Biochemist: The target is a Nudix hydrolase domain-containing protein from Actinomycetes: MPPEDARGFAGVVLVDRRGWILLQERDEHARVDPEVWGLSGGHLEPGETPDEGALRELEEETGVRLDHGQLREVGAFANDHRESYGTWDRMWVYAAACDLTDADIDCREGRQIVFVDPEVARGLPLTKGAEAIVPAFLRSDVYASMAP

The starting design is a 94-residue minibinder: MYRLKAKAKLKGDKVYADATLKDLDTGEEVPAYLVMPKNEKPVVFIMGFKAKNIDALLWILQFKGYEILQKMLKNGELTDGKEVDIDEEVSDDD

Modelled complex:
């Protein structure tokens, strides 16, 4: 039975015209997984739907504003933090194709937020969540519909 | 009642599993993924959104996937670089 103390997160993976995916390198001051690469995203606010939270966090972290119609549903992940934080964490993951370049990304969190070649991404040190999500997404029909 | 089919392998200090999770009542299948460090609970991921039952699917994958993968580690069934097949029926009951 899913626990009643579940906590929600949401995020968006941007895909550029080259098929490169937007990833964030955490800085050396991050409390968890410093200098490891992950997805943009964050906590849902009370009453916020996953797509609303994903769009808000994207804008807060990068300055990028998308419309809801640009989002594609990718999947959901869970991480059990009940021993550490008292919560079973779930994250809804969306993707969106875009015409942006690195110059359009205003890095407001982490060391850098840039589009990464999928072949390079496979060799990066990834957060535990990104290790589960990124290879699966890159093999998915959703990604195939966005990449050249 | 669900059926979990997976290919699992140990790489370094982590177990990786590419799986499918099938709802035996509806016949619906979803791609599923687990990443489990040896001494930690896994992160689990399901492709697609099933709004009414996504929490149940994530819970099954995390809880039962953990039990299966940990048992395999303890029994020496996972060795570095070798894929091992999993085919288990699982439920959300304790």
């Amino acid at each position: 039975m899913p626990p009643e103390d579940a906590r929600g997160f949401a995020g968006v993976v941007l895909v550029d015209r080259r098929g490169w995916i937007l990833l964030q390198e955490r800085d050396e001051h991050a409390r968890v997984d410093p200098e490891v690469w992950g997805l943009s995203g964050g906590h849902l606010e009370p009453g916020e739907t996953p797509d609303e939270g994903a769009l808000r966090e994207l804008e807060e972290e990068t300055g990028v504003r998308l419309d809801h119609g640009q989002l594609r549903e990718v999947g959901a992940f869970a991480n059990d933090h009940r021993e550490s934080y008292g919560t079973w964490d779930r994250m809804w993951v969306y993707a969106a194709a875009c015409d942006l370049t690195d110059a359009d990304i205003d890095c407001r969190e982490g060391r850098q937020i840039v589009f990464v070649d999928p072949e390079v991404a496979r060799g990066l040190p990834l957060t535990k969540g990104a290790e589960a999500i990124v290879p699966a997404f890159l093999r998915s029909d959703v990604y195939a519909s966005m990449a050249p | 009642m669900y059926r979990l089919k997976a290919k699992a392998k140990l790489k370094g200090d982590k177990v990786y599993a590419d799986a499918t999770l099938k709802d035996l009542d509806t016949g619906e299948e979803v791609p599923a993924y687990l990443v489990m460090p040896k001494n930690e609970k896994p992160v689990v991921f399901i492709m697609g959104f099933k709004a009414k039952n996504i929490d149940a699917l994530l819970w099954i994958l995390q809880f039962k996937g953990y039990e299966i993968l940990q048992k395999m580690l303890k029994n020496g069934e996972l060795t570095d670089g070798k894929e091992v097949d999993i085919d288990e029926e699982v439920s959300d009951d304790d």

How does it sit?

Structural biologist: The binder's fourth strand pairs with a target strand, backbone to backbone, at target V74, A76 and A78. Binder F45 lies between that target strand and the helix carrying I133 and A136, while the binder's first helix covers target W88, R90 and the N-terminus. All structures and outcomes here come from computation, not from measurement.

Biochemist: Does V44Y/F45N/M47K make the binder less effective?

Structural biologist: Yes, far less effective in the prediction. These fourth-strand residues originally meet a largely nonpolar target surface, including V74, F77, A78 and A136. The variant cannot be placed reliably. Losing hydrophobic contact is a plausible cause, but no single change can be blamed.

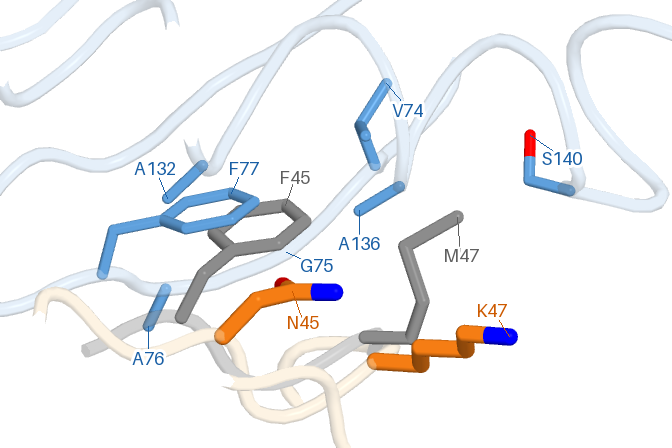
F45N and M47K near target V74, F77 and A136, with old side chains gray, new ones orange and target residues blue. Here and below, any dashes link polar atoms that lie close in one sampled model; some don't hold up in repeat predictions, and the text doesn't count them.

Biochemist: Estimate whether V43S/M47L improves, impairs or maintains binding.

Structural biologist: It likely improves predicted binding, and becomes the baseline. On the fourth strand, V43 rests against target N79 and K128; serine instead hydrogen-bonds to N79 and touches F77. L47 keeps methionine's contacts with target A136 and S140 but leaves V74. The new hydrogen bond may help, though neither change is isolated.

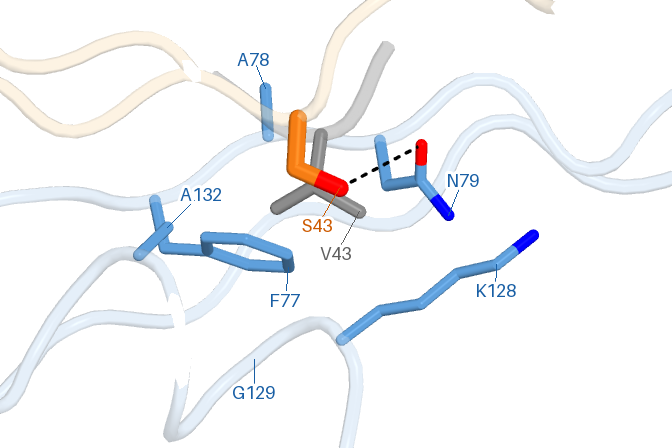
V43S beside target F77, N79 and K128.

Biochemist: I'm deciding whether to order K41H/D55N/L58M. Does it bind better or worse than the baseline?

Structural biologist: Neither; it is predicted to be about the same, so the baseline stays. Loop residue 41 loses its salt bridge to target D80. In the helix, N55 hydrogen-bonds to target R90 in place of a salt bridge, and M58 covers much the same patch as leucine.

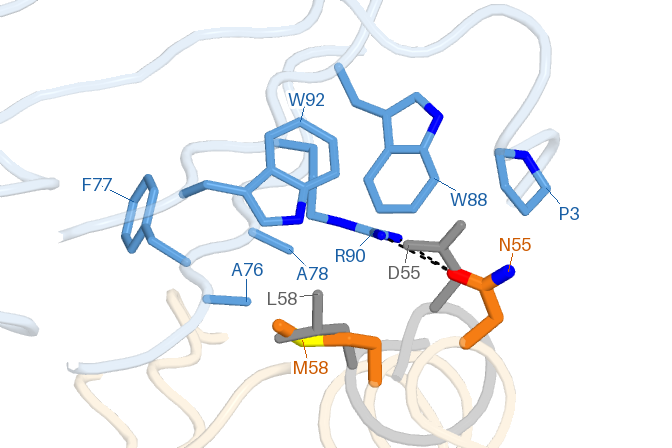
L58M and D55N near target A76, A78 and R90.

Biochemist: Is K41M/D92N predicted to strengthen or weaken binding?

Structural biologist: Neither; predicted binding stays about level. Methionine still lies against target D80 without lysine's charge, suggesting that salt bridge is dispensable. Binder loop residue 92 goes from grazing target M1 to having no stable contact.

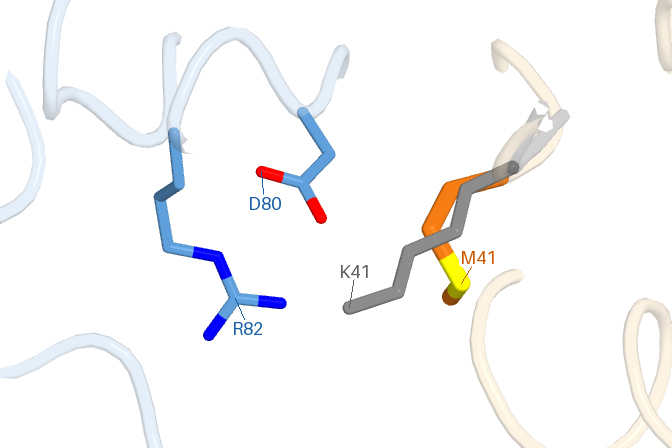
K41M beside target D80 and R82.

Biochemist: Does S43V/L47P/Q62E render the binder less effective?

Structural biologist: Yes, predicted binding is much weaker. V43 gives up the hydrogen bond to target N79, and P47 leaves target A136 and S140. E62 keeps glutamine's hydrogen bond to target W88 but brings negative charge near D80. Proline also suits strands poorly, so several causes are possible.

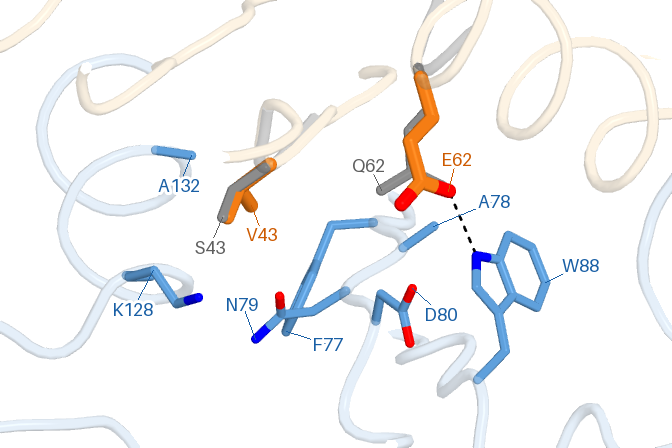
S43V and Q62E near target N79, D80 and W88.

Biochemist: What is your estimate for F49M?

Structural biologist: Binding is expected to improve, and this becomes the baseline. In the loop after the fourth strand, methionine retains phenylalanine's contacts with target E73, G75, W92 and Y94, and trades V74 for V93. A flexible side chain may fit this patch better than a rigid ring.

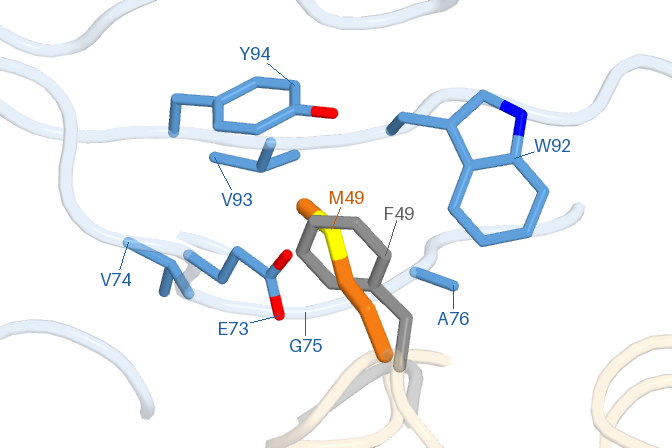
F49M among target E73, W92, V93 and Y94.

Biochemist: If I order G48V, should I expect better or worse binding?

Structural biologist: Far worse, by prediction. This loop glycine's backbone hydrogen-bonds to target V74. Valine bonds to target A76 instead, and the binder shifts position. Its branched side chain probably cannot fit the original strand pairing.

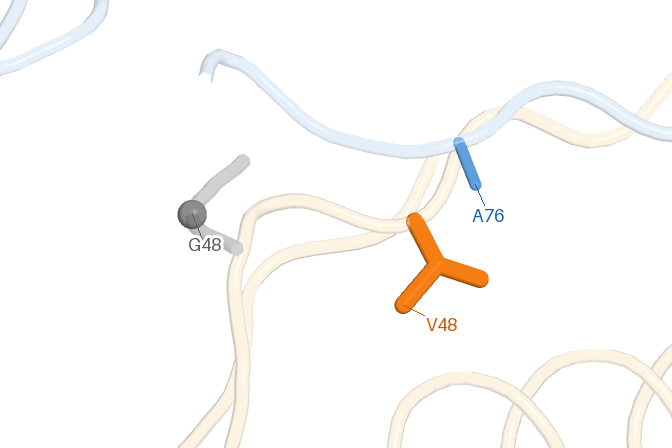
G48V near target A76, with the old binder laid onto the new pose.

Biochemist: Is D55E predicted to strengthen or weaken binding?

Structural biologist: Neither; modelled binding is about the same. The longer acid loses aspartate's contact with target P2 but preserves the helix's salt bridge to target R90.

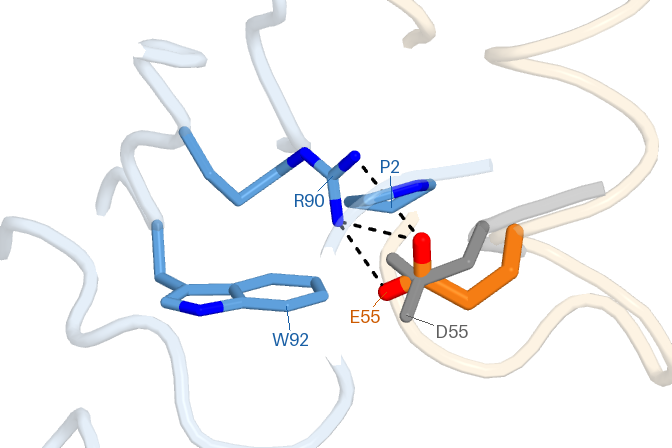
D55E near target P2 and R90.

Biochemist: Does K14R/V35L make the binder less effective?

Structural biologist: Yes, it is predicted to be less effective. On the second strand, R14 keeps the salt bridge to target E131 but loses lysine's packing there. On the third, L35 still touches target E131 but no longer A132. The larger residues may sit less snugly against this target helix.

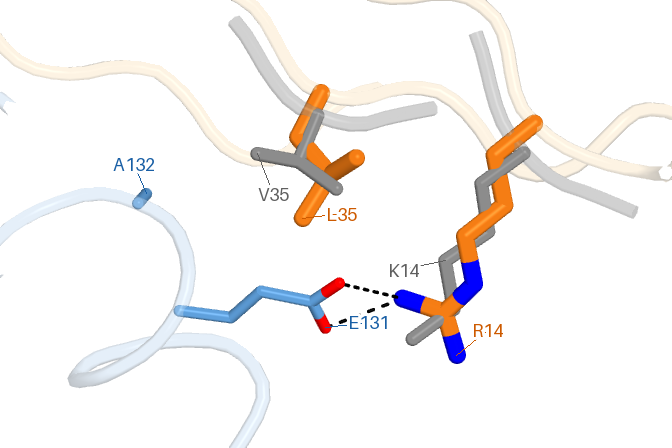
V35L and K14R beside target E131 and A132.

Biochemist: Would F45I/A56L/F63N improve, impair or maintain binding?

Structural biologist: It likely improves computed binding, and all three changes join the baseline. I45 covers less of the target than phenylalanine but retains F77, A132 and I133. In the binder's helix, L56 settles against target P2, which alanine only brushes, and W59 gains a hydrogen bond to the backbone of target M1. Residue 63 has no lasting contact either way. The credit cannot be divided among them.

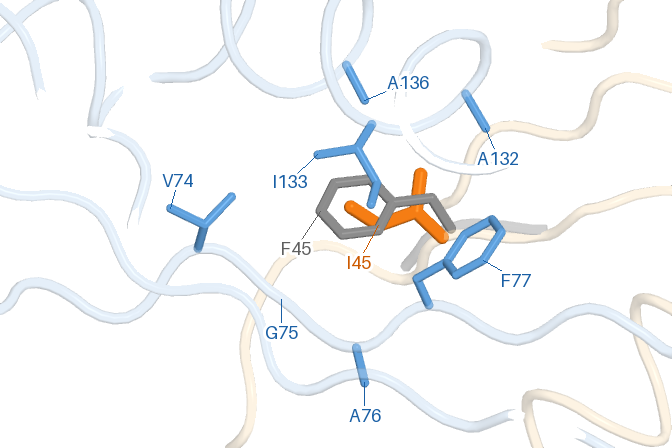
F45I among target F77, A132 and I133.

Biochemist: I'm considering ordering I45R. Better or worse than the baseline?

Structural biologist: Worse; predicted binding drops sharply, and no dependable bound arrangement emerges. Isoleucine nestles among target F77, A132 and I133, where burying a long, charged side chain is presumably costly.

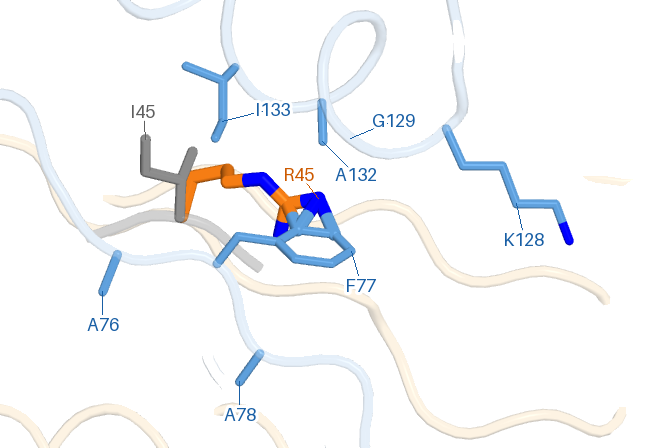
I45R near target F77, A132 and I133.

Biochemist: Is I45E/D93E predicted to strengthen or weaken binding?

Structural biologist: It is predicted to weaken it greatly, again leaving the binder's placement uncertain. Binder D93, in the tail, has no regular target contact, so suspicion falls on position 45. The nonpolar site around target F77 seems to reject either charge.

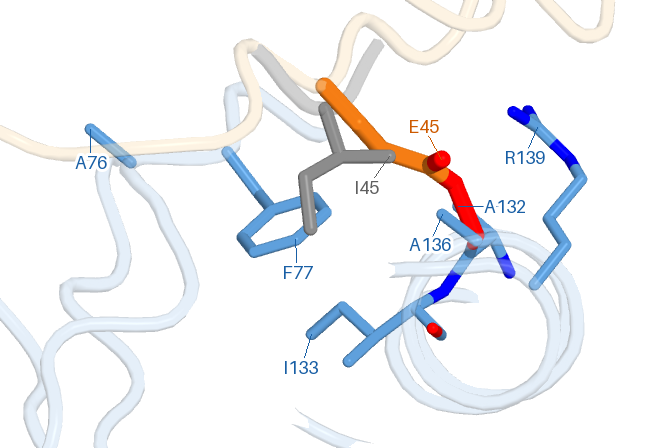
I45E near target F77, I133 and A136.

Biochemist: Does E40D/I54F leave the binder less effective?

Structural biologist: Yes, far less, as modelled. Shortening loop residue 40 swaps a salt bridge with target K128 for a hydrogen bond to S84. F54 touches target A76 and W92 as isoleucine does, but further along the helix, L58 loses target W88, and W59 loses target M1 and P2. The ring may displace the helix, or the lost salt bridge may matter.

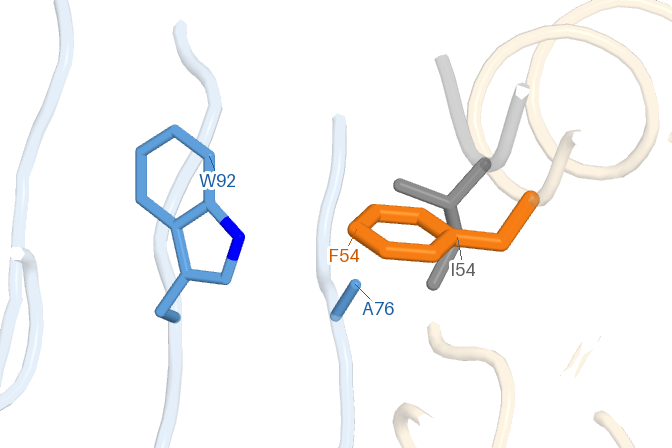
I54F beside target A76 and W92.

Biochemist: Estimate the effect of K41H alone.

Structural biologist: It likely maintains predicted binding. Histidine gives up lysine's salt bridge to target D80, but also removes a positive charge near target R82, so the effects may cancel.

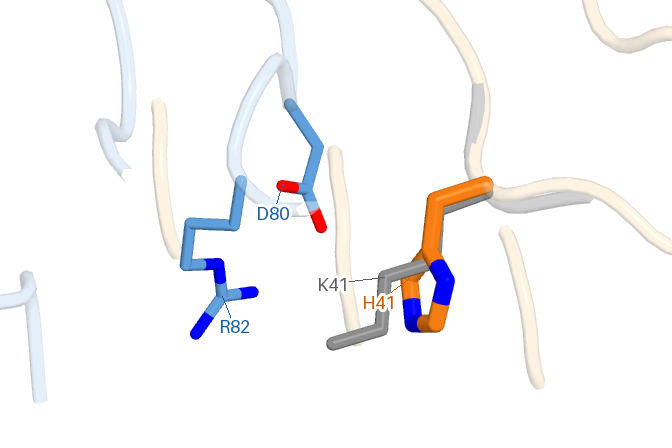
K41H near target D80 and R82.

Biochemist: Suppose I order V44Y/I54M/Q62Y. Does it bind better or worse?

Structural biologist: Much worse, the prediction says. Y44 reaches target F77, N79, K128 and A132 but loses valine's backbone bond to A78. M54 keeps target A76 and loses W92. Y62 hydrogen-bonds to target D80 and R82 rather than W88. The added contacts may not make up for disturbed strand pairing and helix packing.

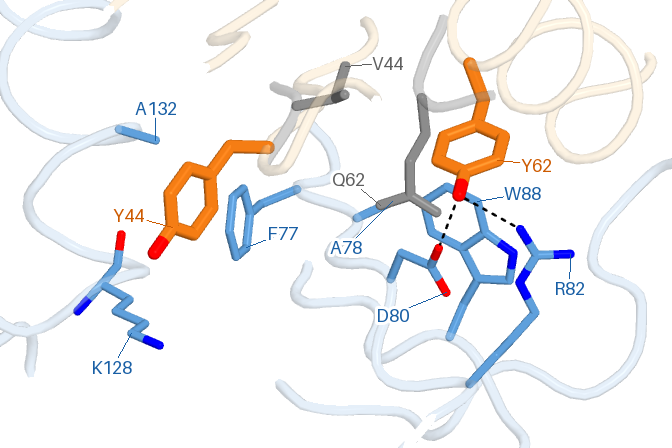
V44Y and Q62Y near target A78, D80, W88 and K128.

Biochemist: Is L47K/I54Y expected to strengthen or weaken binding?

Structural biologist: It is expected to weaken it severely. K47 gives up leucine's contact with target A136 and puts positive charge near R139. Y54 stays on target A76 but loses W92. Repulsion, poorer packing or both could be responsible.

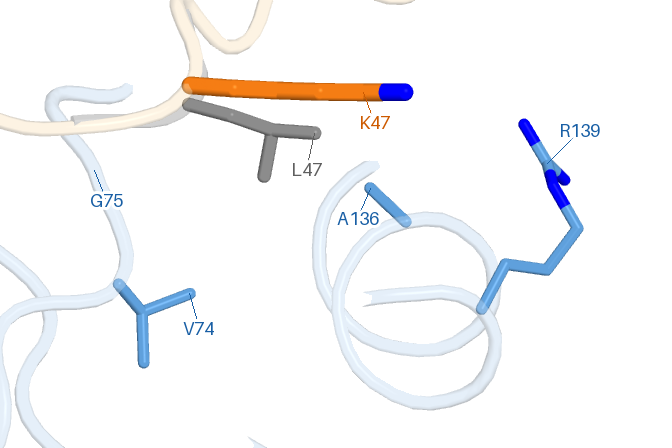
L47K near target A136 and R139.

Biochemist: Does G48S render the binder less effective?

Structural biologist: No; it is predicted to be about equally effective, and glycine stays. Serine only skims target V74, G75 and A76, without glycine's backbone bond to V74. The contacts don't explain why that loss is tolerated, though serine is smaller than valine.

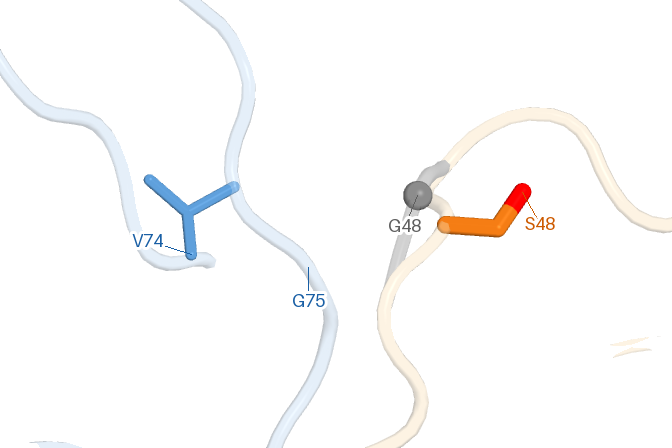
G48S beside target V74 and G75.

Biochemist: Which design comes out best?

Structural biologist: The one carrying V43S/F45I/M47L/F49M/A56L/F63N, predicted to bind far better than the start: MYRLKAKAKLKGDKVYADATLKDLDTGEEVPAYLVMPKNEKPSVIILGMKAKNIDLLLWILQNKGYEILQKMLKNGELTDGKEVDIDEEVSDDD

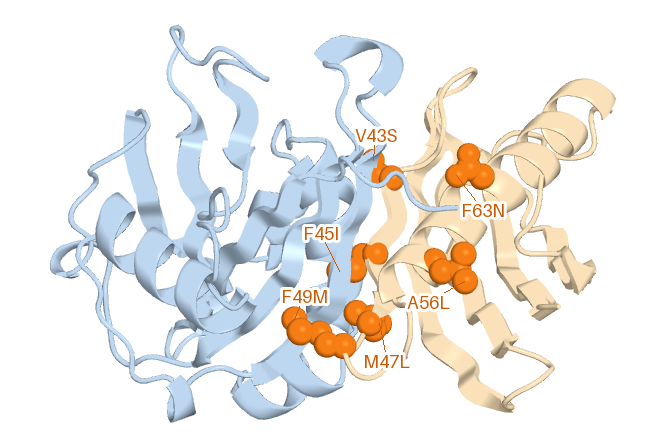
The final complex, with the target pale blue, the binder pale orange and side chains that differ from the start as orange spheres.

Biochemist: What does this target want from a binder?

Structural biologist: The predictions favor a strand paired along target V74 to A78, supported by nonpolar side chains: I45 against target F77, A132 and I133, L47 on target A136, and a flexible M49 by target W92 and Y94. Binder position 48 is best kept small. The favored design also has S43 hydrogen-bonding to target N79, I54 on target W92 and L56 on target P2, although the evidence for these, as for L47, comes from combined changes. At the edges, binder position 41 tolerates losing its charge, and 55 accepts a longer acid.

The predictions disfavor charge at binder position 45 and valine at 48. With less certain attribution, they also disfavor proline or lysine at 47, aromatic rings at 44 or 54, and larger residues at 14 and 35.